# Reading a nanobody interface on a bacterial dehydratase

The most distinctive residue of this site is an asparagine in a target loop, within reach of four binder residues at once. The target is a bacterial 4a-hydroxytetrahydrobiopterin dehydratase, an enzyme that helps recycle the biopterin cofactor; the sequence studied may be one domain of it.

Target sequence: MKLTTEQIDQHLATLANGWKLNGHGHLYKEFTFDNFLDPLAFANKVAPIAEEMQHHPDLTISWGKFSVEIWTHDQNGITEKDFKLANQIEAI

The binder was a nanobody, numbered here sequentially along its chain rather than by an antibody scheme.

Starting nanobody: QVQLQESGGGLVQAGGSLRLSCAASGTGGLRYSMGWYRQAPGKEREFVAAIGRGGAHSYADSVKGRFTISRDNAKNTVYLQMNSLKPEDTAVYYCAVRAFSLRDFYGVTYWGQGTQVTVSS

Co-folded model of the target and the binder:
Amino acid sequence: MKLTTEQIDQHLATLANGWKLNGHGHLYKEFTFDNFLDPLAFANKVAPIAEEMQHHPDLTISWGKFSVEIWTHDQNGITEKDFKLANQIEAI
Amino acid sequence: QVQLQESGGGLVQAGGSLRLSCAASGTGGLRYSMGWYRQAPGKEREFVAAIGRGGAHSYADSVKGRFTISRDNAKNTVYLQMNSLKPEDTAVYYCAVRAFSLRDFYGVTYWGQGTQVTVSS
Repeated sequence: MKLTTEQIDQHLATLANGWKLNGHGHLYKEFTFDNFLDPLAFANKVAPIAEEMQHHPDLTISWGKFSVEIWTHDQNGITEKDFKLANQIEAI
Repeated sequence: QVQLQESGGGLVQAGGSLRLSCAASGTGGLRYSMGWYRQAPGKEREFVAAIGRGGAHSYADSVKGRFTISRDNAKNTVYLQMNSLKPEDTAVYYCAVRAFSLRDFYGVTYWGQGTQVTVSS
């Protein structure tokens, strides 16, 4: 179920920790590290969570950075599943 | 019950530095991240920085390159090193802990009482 702008704002306030909508309207956060291996290891912790949920984000890994982009493709927007995945990533 | 004890605020001239500290207790059995938010008079509380258990950290765009968050896991303490301070950084800074149980994937945020940071020009 696609969320309204007001529902998204309420969920973002609760999720907090720097999550935002990017220019495409997708949930986005950039995590910073001091090397290349740690962001890669972090991505490998995200992968089984996403697979269990059958809800797969776009992940970008570079030296010192891991970024994640989450949205619901078949709704062309943001749903509760996107926020559930974001919260599970915060629990890593 | 998570409890937070903040320190390190104060008055500093523009260009100066401050280091904030926040010690957390009551976090046993929880997975949690620690972070800092700030609120200037008449404005909404805004995210500043956060750091997770494994050292992944994130920053608001307005503080990147000037502020550094770090964590001492043995002391359950988070630090915010604030360099190149500007008058716009003047705010009450709040320590925050975002904690999760094994069954609750929507975490709960615990807040400190806040510490005033004032940057004079």

The asparagine is the target's N17. In the starting model, the binder's S33 and Y37 hydrogen-bonded to it, while F47 and A50 packed against it. Around it lay three other kinds of surface: a strand with K29, E30 and T32, a loop with F33 and D34, and helices offering T14, L15, N87, E90 and A91. The binder met the strand mainly through CDR2 and the helices mainly through CDR3.

Nothing here was measured: structures and outcomes alike were computed, each effect being read from how a structure prediction model scored the interfaces being compared. Each variant was built on the current lead, meaning the best design so far.

## R31→E/S33→L/R53→P/S58→W

Compared with the starting design, this variant was predicted to reduce affinity for the target strongly, so the start remained the current lead. S33 in CDR1 had hydrogen-bonded to the target's N17, and S58 in CDR2 to its K29; R31 and R53 had only brushed the helix end near A91. The model settled on no reliable placement for the variant, so its new contacts are unknown. Leucine cannot replace the serine's side-chain hydrogen bond, which may have contributed, but the four effects cannot be separated.

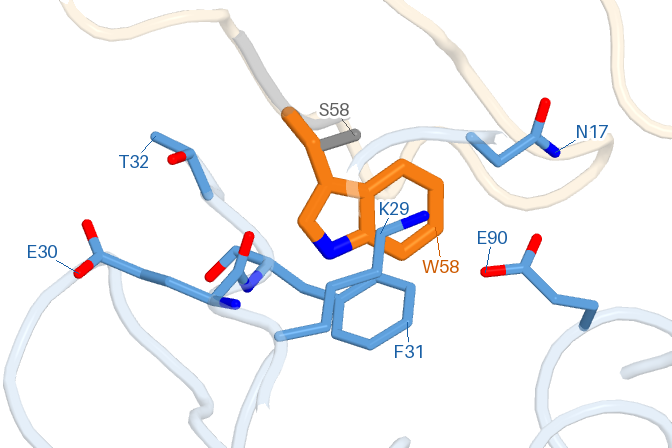
Close-up of S58→W laid onto the earlier design's pose, with the old side chain gray, the new one orange and target residues N17, K29, E30, F31, T32 and E90 blue. The close-ups each come from a single predicted structure, whose polar contacts are dashed; the text follows the consensus of the predictions, so the two can differ.

## H57→T

The binder carrying H57→T was predicted to underperform the current lead, which was kept. H57, in CDR2, had run alongside the target's T32, with a hydrogen bond between the two backbones, another from its side chain to the T32 backbone, and packing besides. No trustworthy pose emerged for the variant. Threonine is smaller than histidine, so it probably covered T32 less well.

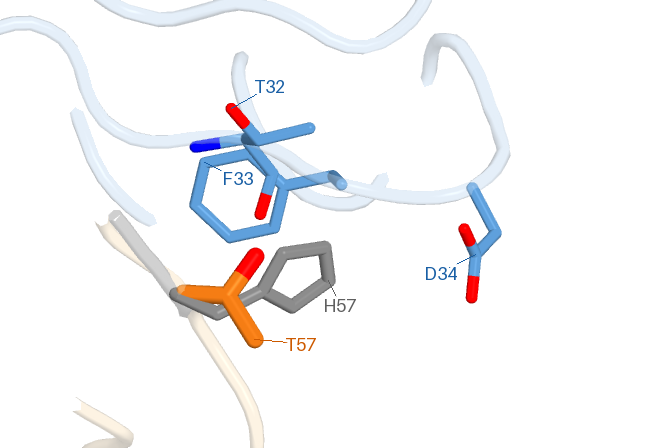
Close-up of H57→T laid onto the earlier design's pose, with target residues T32, F33 and D34.

## A56→Y

By the model's reckoning, the A56→Y variant was a weaker binder than the current lead, which stayed in place. A56 in CDR2 had packed against the target's F33. An aromatic partner for a phenylalanine sounds attractive, but tyrosine is far bulkier than alanine, and crowding is the likelier story. The replacement's own contacts could not be modelled reliably.

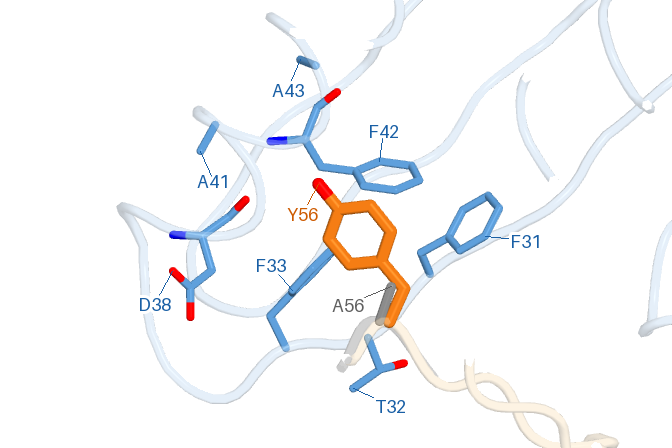
Close-up of A56→Y laid onto the earlier design's pose, with target residues F31, T32, F33, D38, A41, F42 and A43.

## S33→T/F100→T/Y106→T/G107→L

Compared with the current lead, this variant was predicted to roughly preserve affinity for the target, and it was not carried forward. T33 made only slight contact with the target's N17 and E90, losing the serine's hydrogen bond. In CDR3, T100 gave up the packing of F100 against E90 and A91, and T106 gave up that of Y106 against K84 and N87. In return, L107 packed against L15, where G107 had touched nothing steadily. The backbone of the binder's F105 gained a hydrogen bond to N87, while R98 lost its own to that residue. Gains and losses may simply have offset one another.

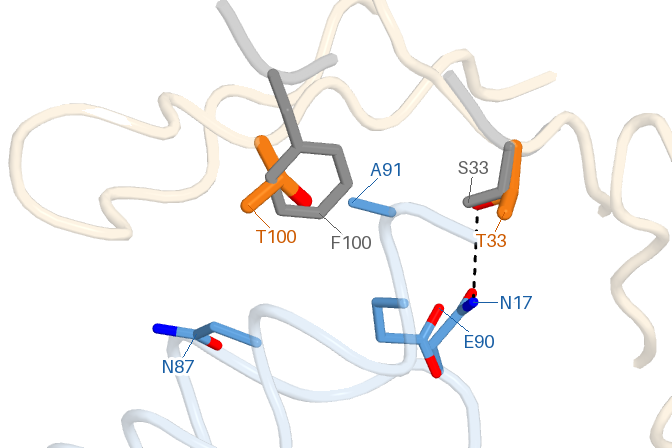
Close-up of F100→T and S33→T, with target residues N17, N87, E90 and A91.

## H57→R

The binder carrying H57→R was predicted to outperform the current lead by a wide margin, and it became the new lead. The backbone pairing with the target's T32 survived, though the histidine's side-chain hydrogen bond and packing there did not. In their place, R57 formed a salt bridge with D34. Matching a positive charge to that aspartate is the probable source of the gain, which came even though Y37 lost its packing against A16.

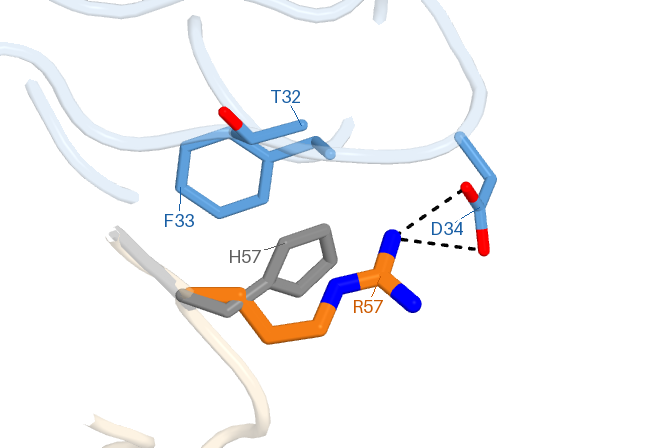
Close-up of H57→R, with target residues T32, F33 and D34.

## S33→T/F100→Y/F105→L/V108→T

By the model's reckoning, this variant was a stronger binder than the current lead, and all four replacements were carried forward. T33 kept the hydrogen bond to the target's N17, and Y100 kept the packing against E90 and A91. At position 105 the partner changed, from Q88 for phenylalanine to K84 for leucine. Residue 108 had no steady contact before or after. These contacts do not explain the improvement, and no single replacement can claim it.

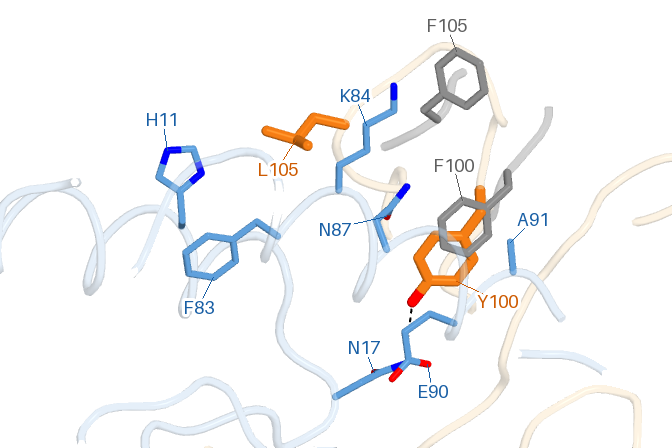
Close-up of F100→Y and F105→L, with target residues H11, N17, F83, K84, N87, E90 and A91.

## A56→G/R57→T/S58→N/T108→V

Compared with the current lead, this variant was predicted to reduce affinity for the target sharply, and the lead was unchanged. In that lead, A56 nestled among three target phenylalanines, F31, F33 and F42, R57 held D34, and S58 hydrogen-bonded to K29. The variant's pose was too uncertain to read. Losing the positive charge opposite D34 probably hurt, though the replacements beside it may have hurt as well.

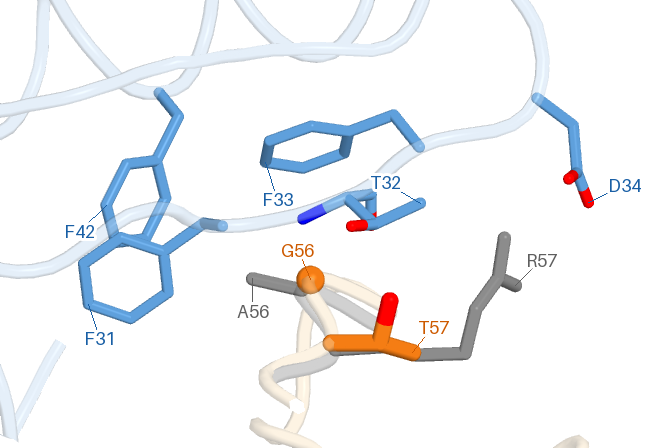
Close-up of A56→G and R57→T laid onto the earlier design's pose, with target residues F31, T32, F33, D34 and F42.

## Y106→T

The binder carrying Y106→T was predicted to outperform the current lead, and it became the new lead. On paper Y106 was busy, with a hydrogen bond to the target's H11 and packing against H11, T14 and F83, whereas T106 only grazed T14 and N87. Its neighbours gained, however: Y100 hydrogen-bonded to the backbone of L15 and packed against it, and R53 hydrogen-bonded to the backbone of I92. The smaller side chain may have given CDR3 room to settle closer.

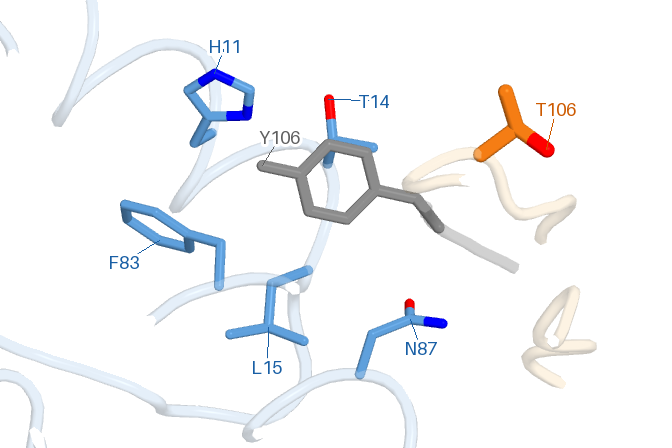
Close-up of Y106→T, with target residues H11, T14, L15, F83 and N87.

## L102→E

By the model's reckoning, the L102→E variant was a much weaker binder than the current lead, which was kept. L102, in CDR3, had only lightly touched the target's Q88 and A91, and E102 held nothing steadily. Elsewhere, R31 lost its packing against A91, R53 a hydrogen bond to that residue's backbone, and R98 its packing against A16; T106 gained packing against N87. A negative charge was probably unwelcome beside a helix that already carries E90.

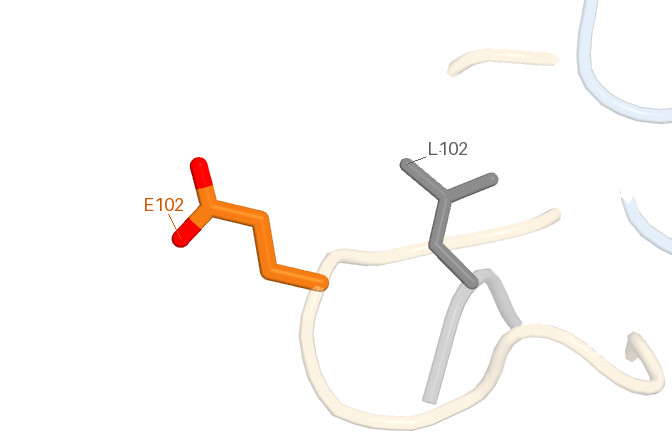
Close-up of L102→E with the old binder laid onto the new pose, no target residue being close enough to be drawn.

## S58→N

Compared with the current lead, S58→N was predicted to reduce affinity for the target greatly, and it was dropped. S58 had hydrogen-bonded to the target's K29. Asparagine is polar too, so polarity alone does not account for the loss; its larger size may. With no dependable pose, that remains a guess. This single replacement does show that S58→N could do serious harm without the others it accompanied earlier.

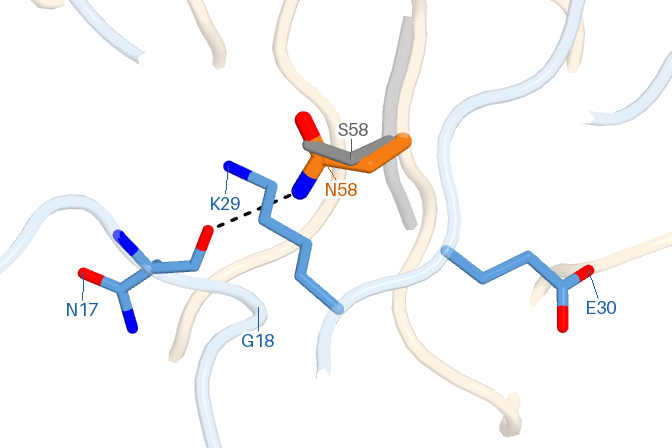
Close-up of S58→N, with target residues N17, G18, K29 and E30.

## G107→P

The binder carrying G107→P was predicted to outperform the current lead, and it became the new lead. P107 itself touched the target's T14 and N87 only lightly. Around it, Y37 packed against A16, L102 against Q88 and T106 against T14, while R98 lost its packing against A16 and Y100 its contacts with L15. Proline is more rigid than glycine, so a steadier CDR3 loop is a reasonable inference.

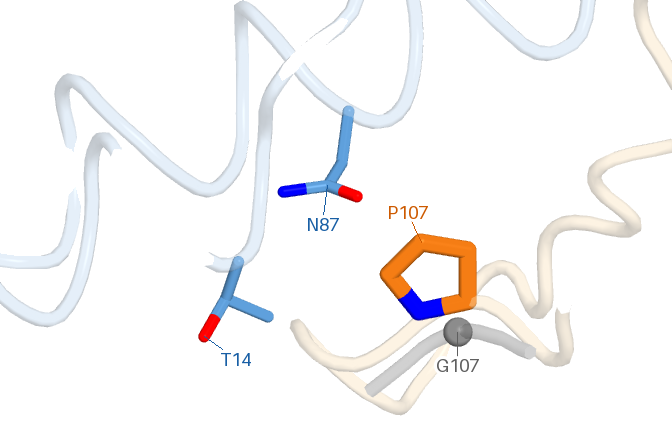
Close-up of G107→P, with target residues T14 and N87.

## R98→I

By the model's reckoning, the R98→I variant was a weaker binder than the current lead, which stayed. The side chain of R98, in CDR3, had hydrogen-bonded to the backbone of the target's T14 and L15. I98 merely skimmed A16 and N17, and Y37 lost its packing against A16, though P107 gained some against T14. Isoleucine's side chain cannot form hydrogen bonds, which probably explains the drop.

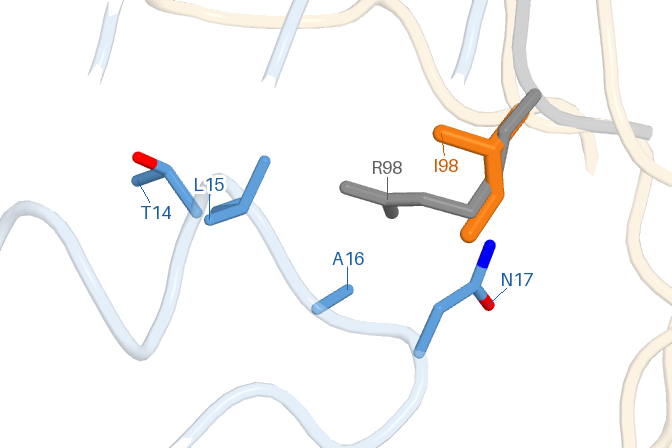
Close-up of R98→I, with target residues T14, L15, A16 and N17.

## S58→A/Y59→H/Y100→R/D104→L

Compared with the current lead, this variant was predicted to reduce affinity for the target, and it was not kept. R100 looked productive, with a salt bridge to the target's E90 and hydrogen bonds to N87 and the backbone of L15, and the backbones of L104 and S101 each bonded to N87. But Y100's hydrogen bond to N17 was gone, as was S58's to K29, since alanine has no side-chain group to make one. Residue 59 only grazed T32 either way. New contacts evidently did not guarantee a better prediction.

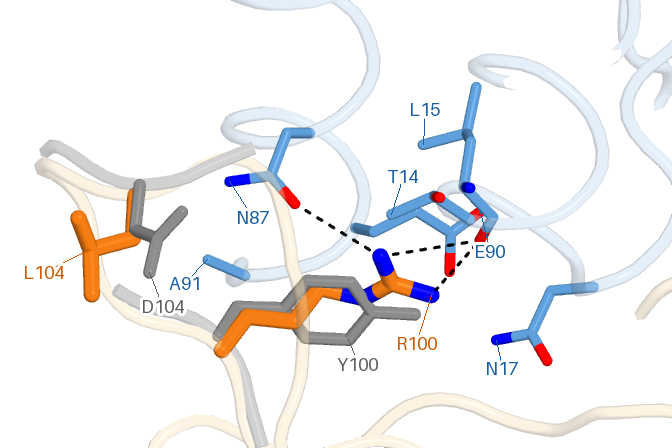
Close-up of Y100→R and D104→L, with target residues T14, L15, N17, N87, E90 and A91.

## Y59→L/Y100→W/L105→I/P107→R

The binder carrying these four replacements was predicted to underperform the current lead badly, and the lead stood. W100 packed against the target's Q88 and A91 but lost the tyrosine's hydrogen bond to N17. I105 only touched K84, where L105 had packed against E80, F83 and K84. R107 gained a hydrogen bond to N87 and packing against E90, yet L102, T106 and R53 each lost a contact. Tryptophan's bulk may have disturbed the loop, but the blame cannot be divided.

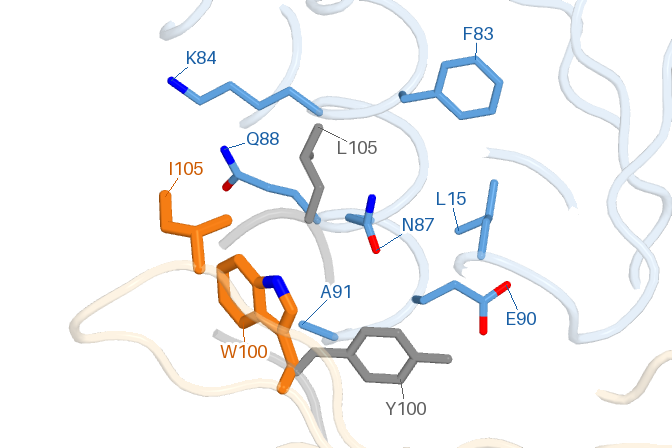
Close-up of Y100→W and L105→I, with target residues L15, F83, K84, N87, Q88, E90 and A91.

## R31→P/T33→S/R57→L/P107→Q

By the model's reckoning, this variant was a far weaker binder than the current lead, which was retained. R31 had packed against the target's A91, T33 had bonded to N17, and R57 had held D34. The new pose could not be trusted. Leucine is uncharged and cannot form the salt bridge to D34, a likely part of the loss.

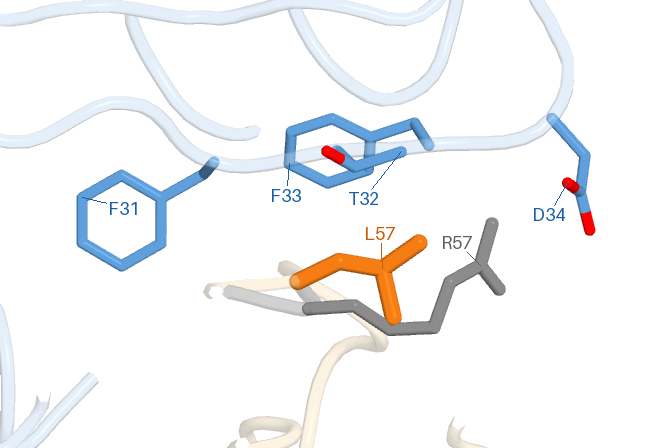
Close-up of R57→L laid onto the earlier design's pose, with target residues F31, T32, F33 and D34.

## A50→Q/A56→I/R98→H/L105→Q

Compared with the current lead, this variant was predicted to reduce affinity for the target heavily, and the lead was unchanged. A56 had sat among the target's F31, F33 and F42, L105 against E80, F83 and K84, and R98 on the backbone of T14 and L15, with A50 lightly touching N17. No reliable pose replaced them. Larger side chains at the two alanines may have crowded the interface, though no one replacement can be singled out.

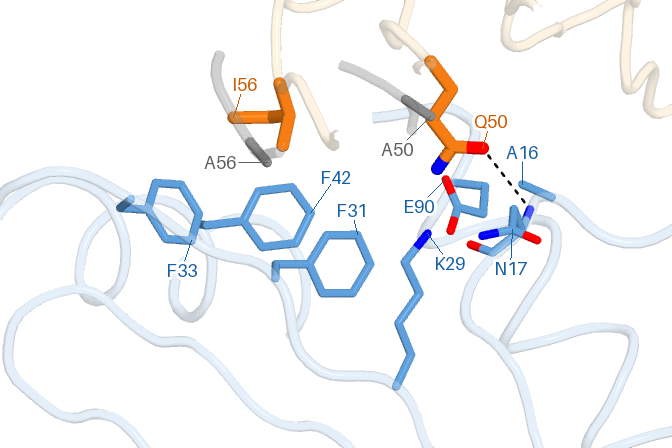
Close-up of A56→I and A50→Q, with target residues A16, N17, K29, F31, F33, F42 and E90.

## The best design

The G107→P variant remained the overall best, predicted to bind far more strongly than the start. It carried S33→T, H57→R, F100→Y, F105→L, Y106→T, G107→P and V108→T.

Final nanobody: QVQLQESGGGLVQAGGSLRLSCAASGTGGLRYTMGWYRQAPGKEREFVAAIGRGGARSYADSVKGRFTISRDNAKNTVYLQMNSLKPEDTAVYYCAVRAYSLRDLTPTTYWGQGTQVTVSS

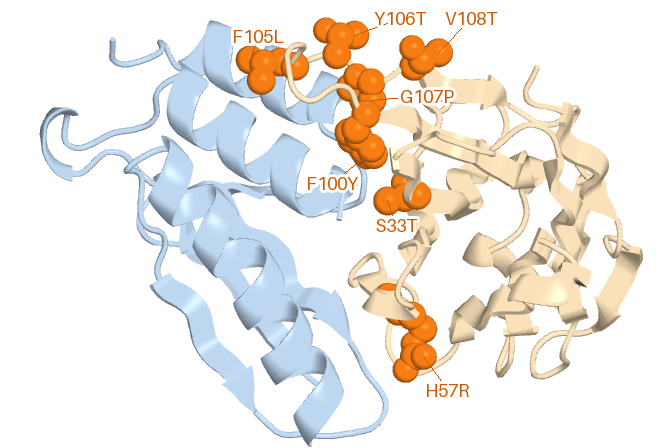
The whole final complex, target pale blue and binder pale orange, with the side chains that differ from the start as orange spheres.

## What this target wants from a binder

The predictions favored, above all, an arginine at binder position 57, facing the target's D34: the single replacement brought a large gain, and both variants that removed it fell far back, though in company. Next to it, they favored serine at 58, near K29; asparagine alone was costly, and tryptophan and alanine appeared only in losing combinations. At 56 they favored alanine among the phenylalanines, since tyrosine alone did worse and glycine and isoleucine failed alongside other changes.

In CDR3, the predictions favored a long, hydrogen-bonding arginine at 98 for the backbone of T14 and L15, and a greasy leucine rather than an acid at 102. Threonine at 106 and proline at 107 each helped alone, apparently through their neighbours more than their own contacts. Tyrosine at 100, leucine at 105 and threonine at 33 are more tentative choices, because they arrived together.

What to avoid, on these predictions, is bulk beside F33, negative charge near E90, and the loss of polar partners for N17, K29 and D34. Y37, F47, D61 and K64 also made contacts in the final model, with D61 and K64 pairing with the target's K20 and E30, but they were never varied, so their importance is untested.